A protein surface crowded with charged side chains is comfortable in water, so a binder must repay each polar group it buries while making use of the few nonpolar ones. That is the problem posed by this site on an AbrB/MazE/SpoVT family DNA-binding domain-containing protein from Euryarchaeota.

Target sequence: MEKQLKVRKNSTVEDGAVRLSTKLLEELGISAGDMIEVVNSHISKKMRVEELDWMSKKEIELNENEIKNLETKEKAYLTIRL

Starting antibody Fv: VH: QVQLKESGPGLVAPSQSLSITCTVSGFSLSSYSINWVRQPPGKGLEWLGMIYSSGSTNYNSALKSRLSISKDNSKSQVFLKMNSLHTDDTARYYCARYDADGELYWGQGTTLTVSS VL: DIQMTQSPASLSASVGETVTITCRASGNIEDYLAWYQQKQGKSPQLLVYYASKLADGVPSRFSGSGSGTQYSLKINSLQPEDFGSYYCQHLDYKSRTFGGGTKLEIK

Computed backbone of the complex, before any changes:
């Protein structure tokens, strides 16, 4: 199962993690702490899920380091695979 | 429908302890976080703390030594406990579910009066 | 915890005026800021989230702006129903601090 989400930079997200809304986590049947695959073009990385109740379910948050590692940028789209 | 309802003792003496219960319906506490907020009469809003779906908690640093938040997912209840009450703790107490994309659900609140 | 300094504490204005309320954070809050309106005797109502996104059903005369440590709520063409109190709140993973509030009185 795949979802496309818009990148938002957030320095409080830990390295190796992505932040997703609790509403999206419920819809996908996953929990904080789970590992998911995050994909940009041909780059793929397994990343830990952080939760936040107060964020858009259409967005994915990452810190600056992970944005660089996935060769993406704010407002671009990433794919998550379960 | 998402609903939150607070219930508490109403009146408590100074130095005693408080327990307020937030009962939720229309959603699972295993999937959502609950925030606690209070408002003294005629004063502003004060965030007290929260409990995540995982059971992890965060507290307002100024109150952390006196607060405890816990929950029972099977009963759909979240508990706010506060020790060493003083008259400044007199307020309306709310539980709230903050949500993605700007949705916000508040309980009606319950009033606590701390008086000798 | 991040401290939120909200100003002014009270404000009087006439119908049709434009007013601005500000919140300053003690550190960068990454646009994790909400604005609320509270009518007397009622629970707070969300106006703005993510610093600048208008909540559903909120009139377009309300707008939020800012970044980093400095944020503002603007009310264009003030209406009589805008009377009440306004609060900002930082909404982060660890802490969720309210500003001190602004009481808006309509002349």
């Amino acid at each position: 199962m795949e979802k496309q989400l818009k990148v938002r930079k957030n320095s409080t997200v830990e390295d190796g993690a992505v932040r997703l809304s609790t509403k999206l986590l419920e819809e996908l049947g996953i929990s904080a702490g789970d590992m998911i695959e995050v994909v940009n073009s041909h780059i793929s990385k397994k990343m830990r899920v952080e939760e936040l109740d107060w964020m858009s379910k259409k967005e994915i948050e990452l810190n600056e380091n992970e944005i660089k590692n996935l060769e993406t940028k704010e407002k671009a789209y990433l794919t998550i695979r379960l | 429908q998402v609903q939150l309802k607070e219930s508490g003792p109403g009146l408590v003496a100074p130095s005693q302890s408080l327990s307020i219960t937030c009962t939720v319906s229309g959603f699972s506490l295993s999937s959502y976080s609950i925030n606690w907020v209070r408002q003294p009469p005629g004063k502003g809003l004060e965030w007290l703390g929260m409990i995540y779906s995982s059971g992890s908690t965060n507290y307002n640093s100024a109150l952390k030594s006196r607060l405890s938040i816990s929950k029972d997912n099977s009963k759909s209840q979240v508990f706010l406990k506060m020790n060493s009450l003083h008259t400044d703790d007199t307020a309306r107490y709310y539980c709230a579910r903050y949500d993605a994309d700007g949705e916000l659900y508040w309980g009606q609140g319950t009033t606590l009066t701390v008086s000798s | 915890d991040i401290q939120m300094t909200q100003s002014p504490a009270s404000l009087s204005a006439s119908v049709g005026e434009t007013v601005t309320i500000t919140c300053r954070a003690s550190g960068n809050i990454e646009d994790y800021l909400a604005w609320y309106q509270q009518k007397q005797g009622k629970s707070p109502q969300l106006l703005v989230y993510y610093a600048s996104k208008l909540a559903d059903g909120v009139p377009s005369r309300f707008s939020g702006s800012g970044s980093g440590t400095q944020y503002s709520l603007k009310i264009n063409s003030l209406q009589p129903e805008d009377f009440g109190s306004y609060y900002c709140q930082h909404l982060d993973y660890k802490s969720r601090t309210f500003g001190g509030g602004t009481k808006l009185e309509i002349k």

Numbering is sequential along each chain. Antibody residues are marked VH or VL, and all others belong to the target. The structures and outcomes here are computed predictions and may not reflect real binding. Each design mutates the best one so far, called the working design.

## Design 1: VH A100S

VH A100, in CDR-H3, packs against M55 and shares a backbone hydrogen bond with D53. With VH A100S, predicted binding improves, and the mutation is kept. Serine retains that bond, rests against K23, and hydrogen-bonds to S21 and the M55 backbone. This polar setting may be a poor home for alanine's methyl group.

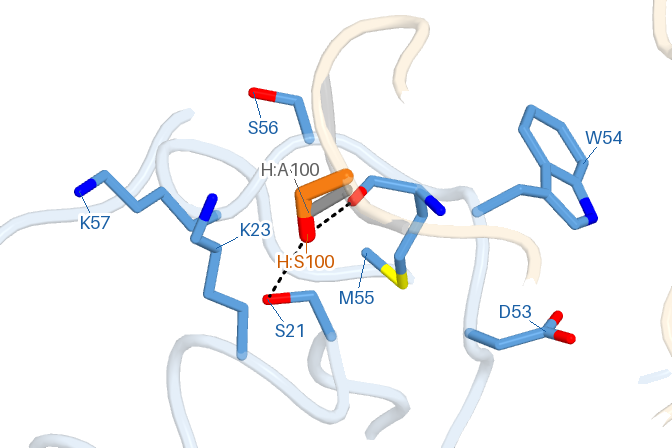
VH A100S near S21, K23, D53 and M55, with the old side chain gray, the new one orange and target residues blue. The close-ups each come from a single predicted structure, whose polar contacts are dashed; the text follows the consensus of the predictions, so the two can differ.

## Design 2: VL L91I

VL L91, in CDR-L3, touches W54 and hydrogen-bonds to it through its own backbone. For predicted binding, VL L91I is detrimental, so leucine stays. Isoleucine still touches W54 but loses the bond, perhaps because branching next to the backbone shifts the fit.

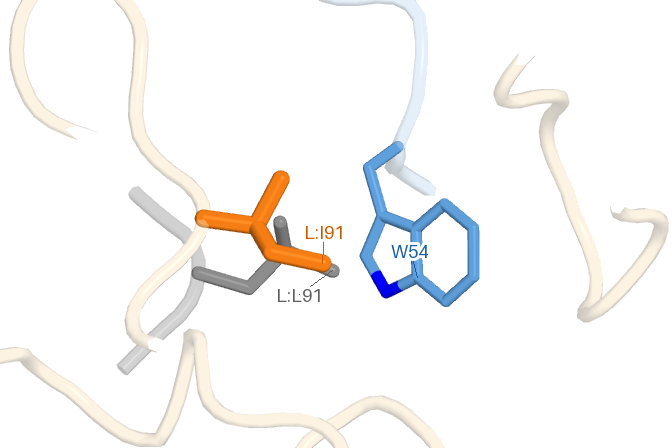
VL L91I beside target W54.

## Design 3: VL Y93L

VL Y93, also in CDR-L3, lies against R19 and L52. In the model, VL Y93L renders the binder far stickier toward the target, and it is carried forward. Leucine has the same partners, while VH D101 and VH G102 gain backbone hydrogen bonds with W54. Removing the rigid ring may let the wider interface settle.

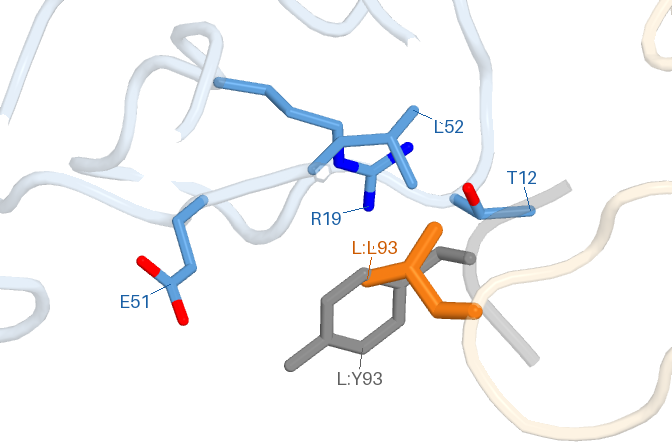
VL Y93L with target T12, R19, E51 and L52.

## Design 4: VL Y32H

VL Y32, in CDR-L1, hydrogen-bonds to N10, R19 and E61 and presses against N10, L52, W54 and E61. If you make VL Y32H, predicted binding goes down, so the working design is unchanged. Histidine holds N10 and E61 but loses R19, L52 and W54, probably because its reach is shorter.

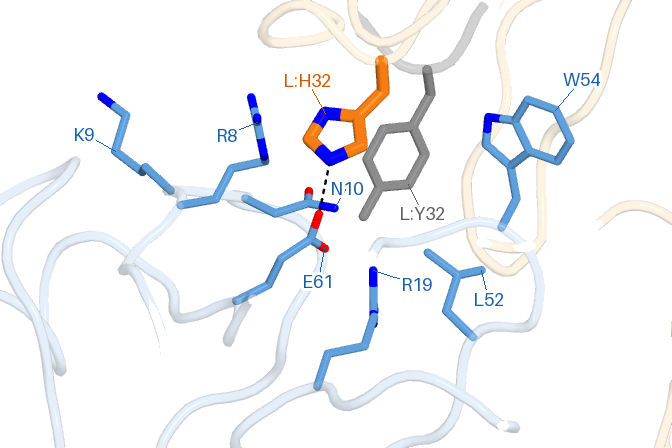
VL Y32H with target N10, R19, L52, W54 and E61.

## Design 5: VH Y52L, VH S53A, VH G102F and VL Y32H

In CDR-H2, VH Y52 has no consistent partner and VH S53 hydrogen-bonds to E51. VH G102, in CDR-H3, pairs with the W54 backbone, and VL Y32 has the contacts just described. Carrying all four mutations, the antibody is predicted to bind more strongly than the working design, and replaces it.

VH L52 now meets E51, while VH A53 only grazes T22 and E51. VH F102 covers W54, M55 and S56, and VL H32 touches R8 and bonds to N10 and E61. Added packing plausibly outweighs the lost hydrogen bonds, though this design cannot credit any one mutation.

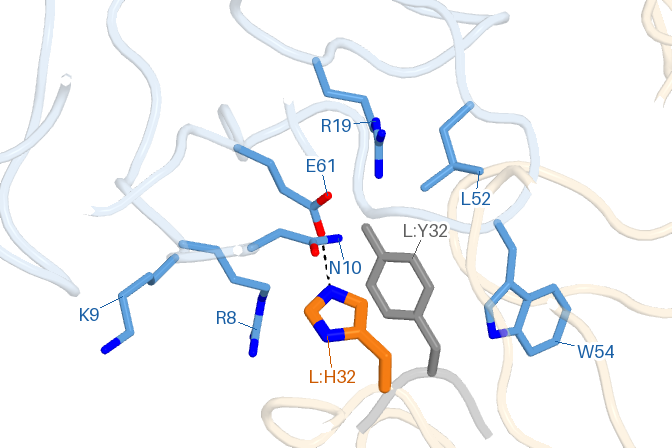
VL Y32H, one of the four mutations, with target R8, N10 and E61.

## Design 6: VH S100G

Consider VH S100G, which removes a serine that touches K23 and hydrogen-bonds to the K23 and D53 backbones. It leaves predicted binding about the same, and serine stays. Glycine keeps the backbone pairing with D53, and VH D99 gains a salt bridge to K23. The hydroxyl appears dispensable here, perhaps because its neighbors compensate.

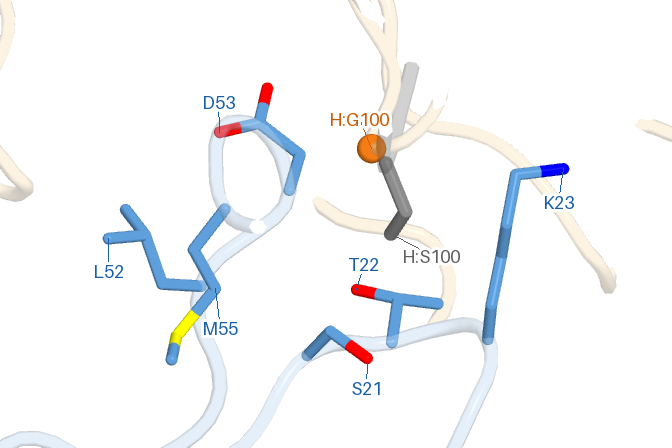
VH S100G near target K23, D53 and M55.

## Design 7: VL L93Y

VL L93 sits against R19 and L52. With the reversion VL L93Y, predicted binding worsens, so leucine remains. Tyrosine reaches both partners, but neighboring VL D92 loses its hold on T12, suggesting that the ring disturbs the loop.

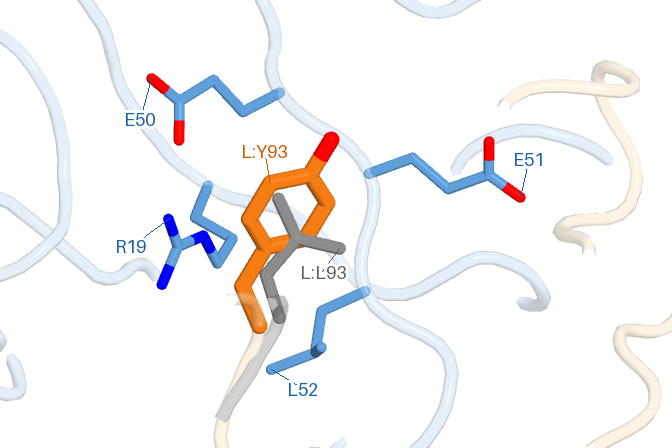
VL L93Y with target R19, E50, E51 and L52.

## Design 8: VH F102G

VH F102 spans W54, M55 and S56. For binding to the target, VH F102G is predicted to be detrimental and is dropped. Glycine makes no lasting contact. This reversion isolates one mutation from design 5 and suggests that phenylalanine's packing contributes in its own right.

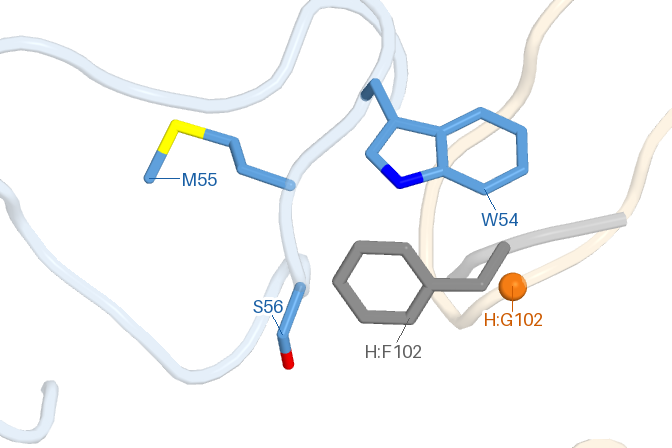
VH F102G beside target W54, M55 and S56.

## Design 9: VH F102T

VH F102T replaces the same ring over W54, M55 and S56 with a small polar group. It renders the modelled binder less sticky, so phenylalanine stays. Like glycine, threonine finds no stable partner, and it is probably too short to cover this stretch.

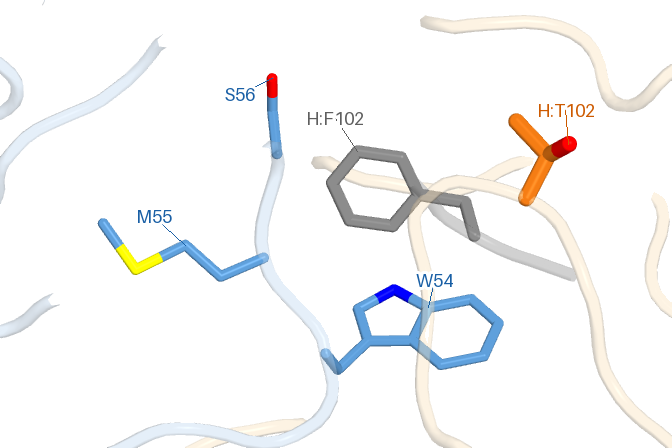
VH F102T beside target W54, M55 and S56.

## Design 10: VH S31L, VH D99I, VH S100E and VH D101F

VH S31, in CDR-H1, hydrogen-bonds to E26. In CDR-H3, VH D99 skims K23, D53 and W54, VH S100 bonds to K23 and D53, and VH D101 bonds to M55, S56 and K57. If you make these four mutations, predicted binding goes down sharply, and none is kept.

VH L31 touches E26 without bonding, and VH I99 hardly engages. VH E100 contacts K23 and K57 but loses D53, and VH F101 has no steady partner. Dismantling the hydrogen-bond network is the likely cost, though the blame cannot be divided.

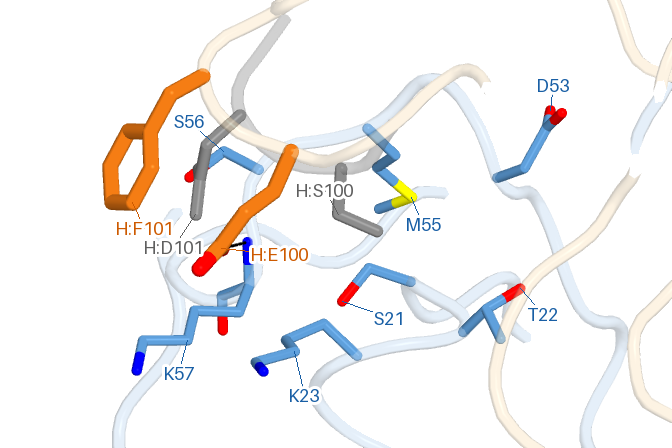
VH S100E and VH D101F with target K23, D53, M55, S56 and K57.

## Design 11: VH Y98L

VH Y98, in CDR-H3, leans on W54. Carrying VH Y98L, the antibody is expected to bind about as well as the working design, which retains tyrosine. Leucine also meets W54, so nonpolar bulk may suffice here.

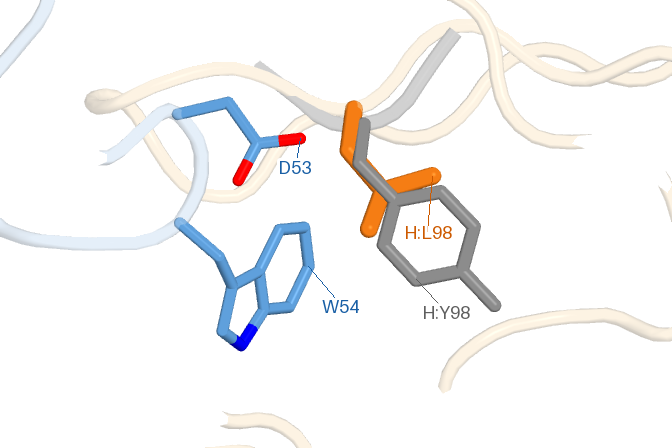
VH Y98L beside target D53 and W54.

## Design 12: VH E103R

Take VH E103R, a charge reversal at a CDR-H3 residue that only brushes W54. It makes no clear difference to predicted binding and is not adopted. Arginine is just as peripheral, which probably explains why the charge matters little.

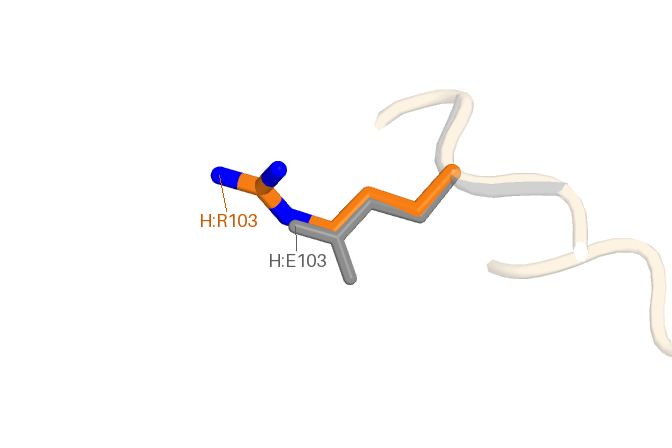
VH E103R, with no target residue close enough to be drawn.

## Design 13: VL L93F

VL L93 still packs against R19 and L52. Predicted binding with VL L93F worsens, and leucine is retained. Phenylalanine keeps both contacts, but VL D92 again loses its packing with T12. Since tyrosine behaves similarly, the ring is a likelier problem than the hydroxyl.

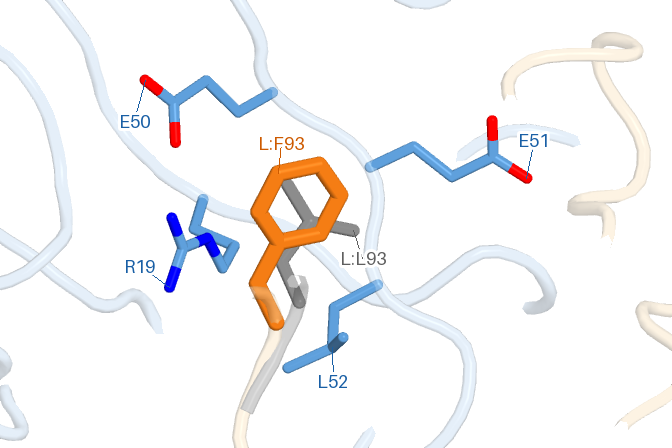
VL L93F with target R19, E50, E51 and L52.

## Design 14: VH D99E

VH D99 makes only glancing contact with K23, D53 and W54. For predicted binding, VH D99E is neutral, so aspartate stays. The longer glutamate packs against K23 and forms a salt bridge with it, but stripping water from both charges may cancel the gain.

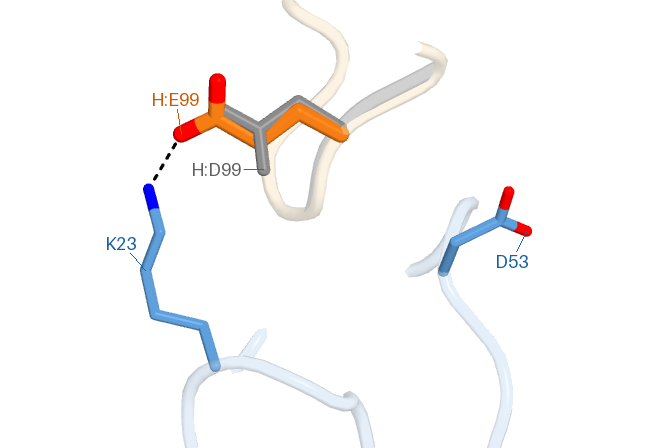
VH D99E near target K23 and D53.

## Design 15: VH S33N

VH S33, in CDR-H1, touches and hydrogen-bonds to D53. VH S33N is predicted to render the binder less sticky and is set aside. Asparagine keeps both interactions, but VH S31 loses its bond to E26, VH N35 its bond to D53, and VH L52 its contact with E51. The larger side chain may displace its neighbors.

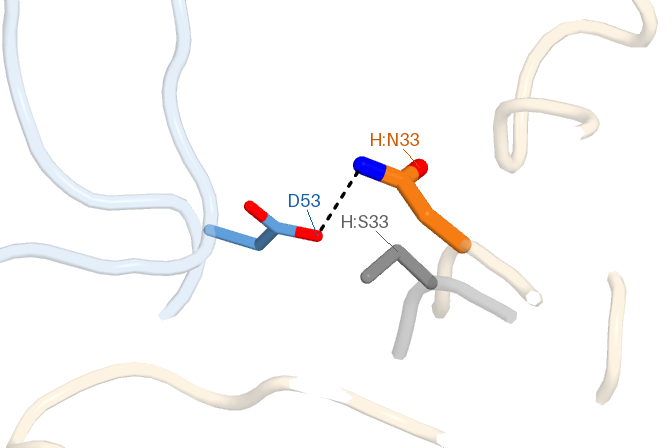
VH S33N beside target D53.

## What the predictions favor

Design 5 is the best overall, with a confidently modelled interface and far better predicted binding than the start. It carries VH Y52L, VH S53A, VH A100S, VH G102F, VL Y32H and VL Y93L.

Final sequence: VH: QVQLKESGPGLVAPSQSLSITCTVSGFSLSSYSINWVRQPPGKGLEWLGMILASGSTNYNSALKSRLSISKDNSKSQVFLKMNSLHTDDTARYYCARYDSDFELYWGQGTTLTVSS VL: DIQMTQSPASLSASVGETVTITCRASGNIEDHLAWYQQKQGKSPQLLVYYASKLADGVPSRFSGSGSGTQYSLKINSLQPEDFGSYYCQHLDLKSRTFGGGTKLEIK

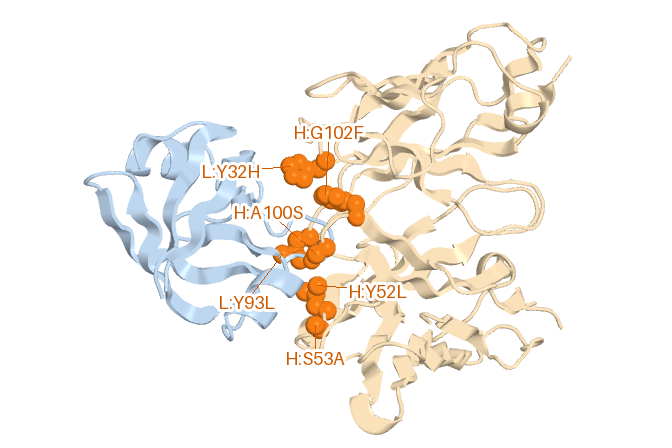
The final complex, with the target pale blue, the binder pale orange and side chains that differ from the start as orange spheres.

The predictions favor a nonpolar enclosure for W54, with phenylalanine at VH 102, leucine at VL 91, and tyrosine or leucine at VH 98. Against R19 and L52, they prefer leucine at VL 93 to either aromatic tried.

Polar contacts surround this core. VH S33, VH N35 and VL R96 hold D53, while VL E30, VL H32 and VL D92 engage the loop from N10 to T12. Serine or glycine at VH 100, together with VH D101, pairs with the target backbone.

The predictions discourage shrinking VH 102, enlarging VH 33, introducing VL Y32H alone, or replacing several small polar residues with bulkier ones at once. An added salt bridge at VH 99 or a reversed charge at VH 103 brings no clear predicted gain.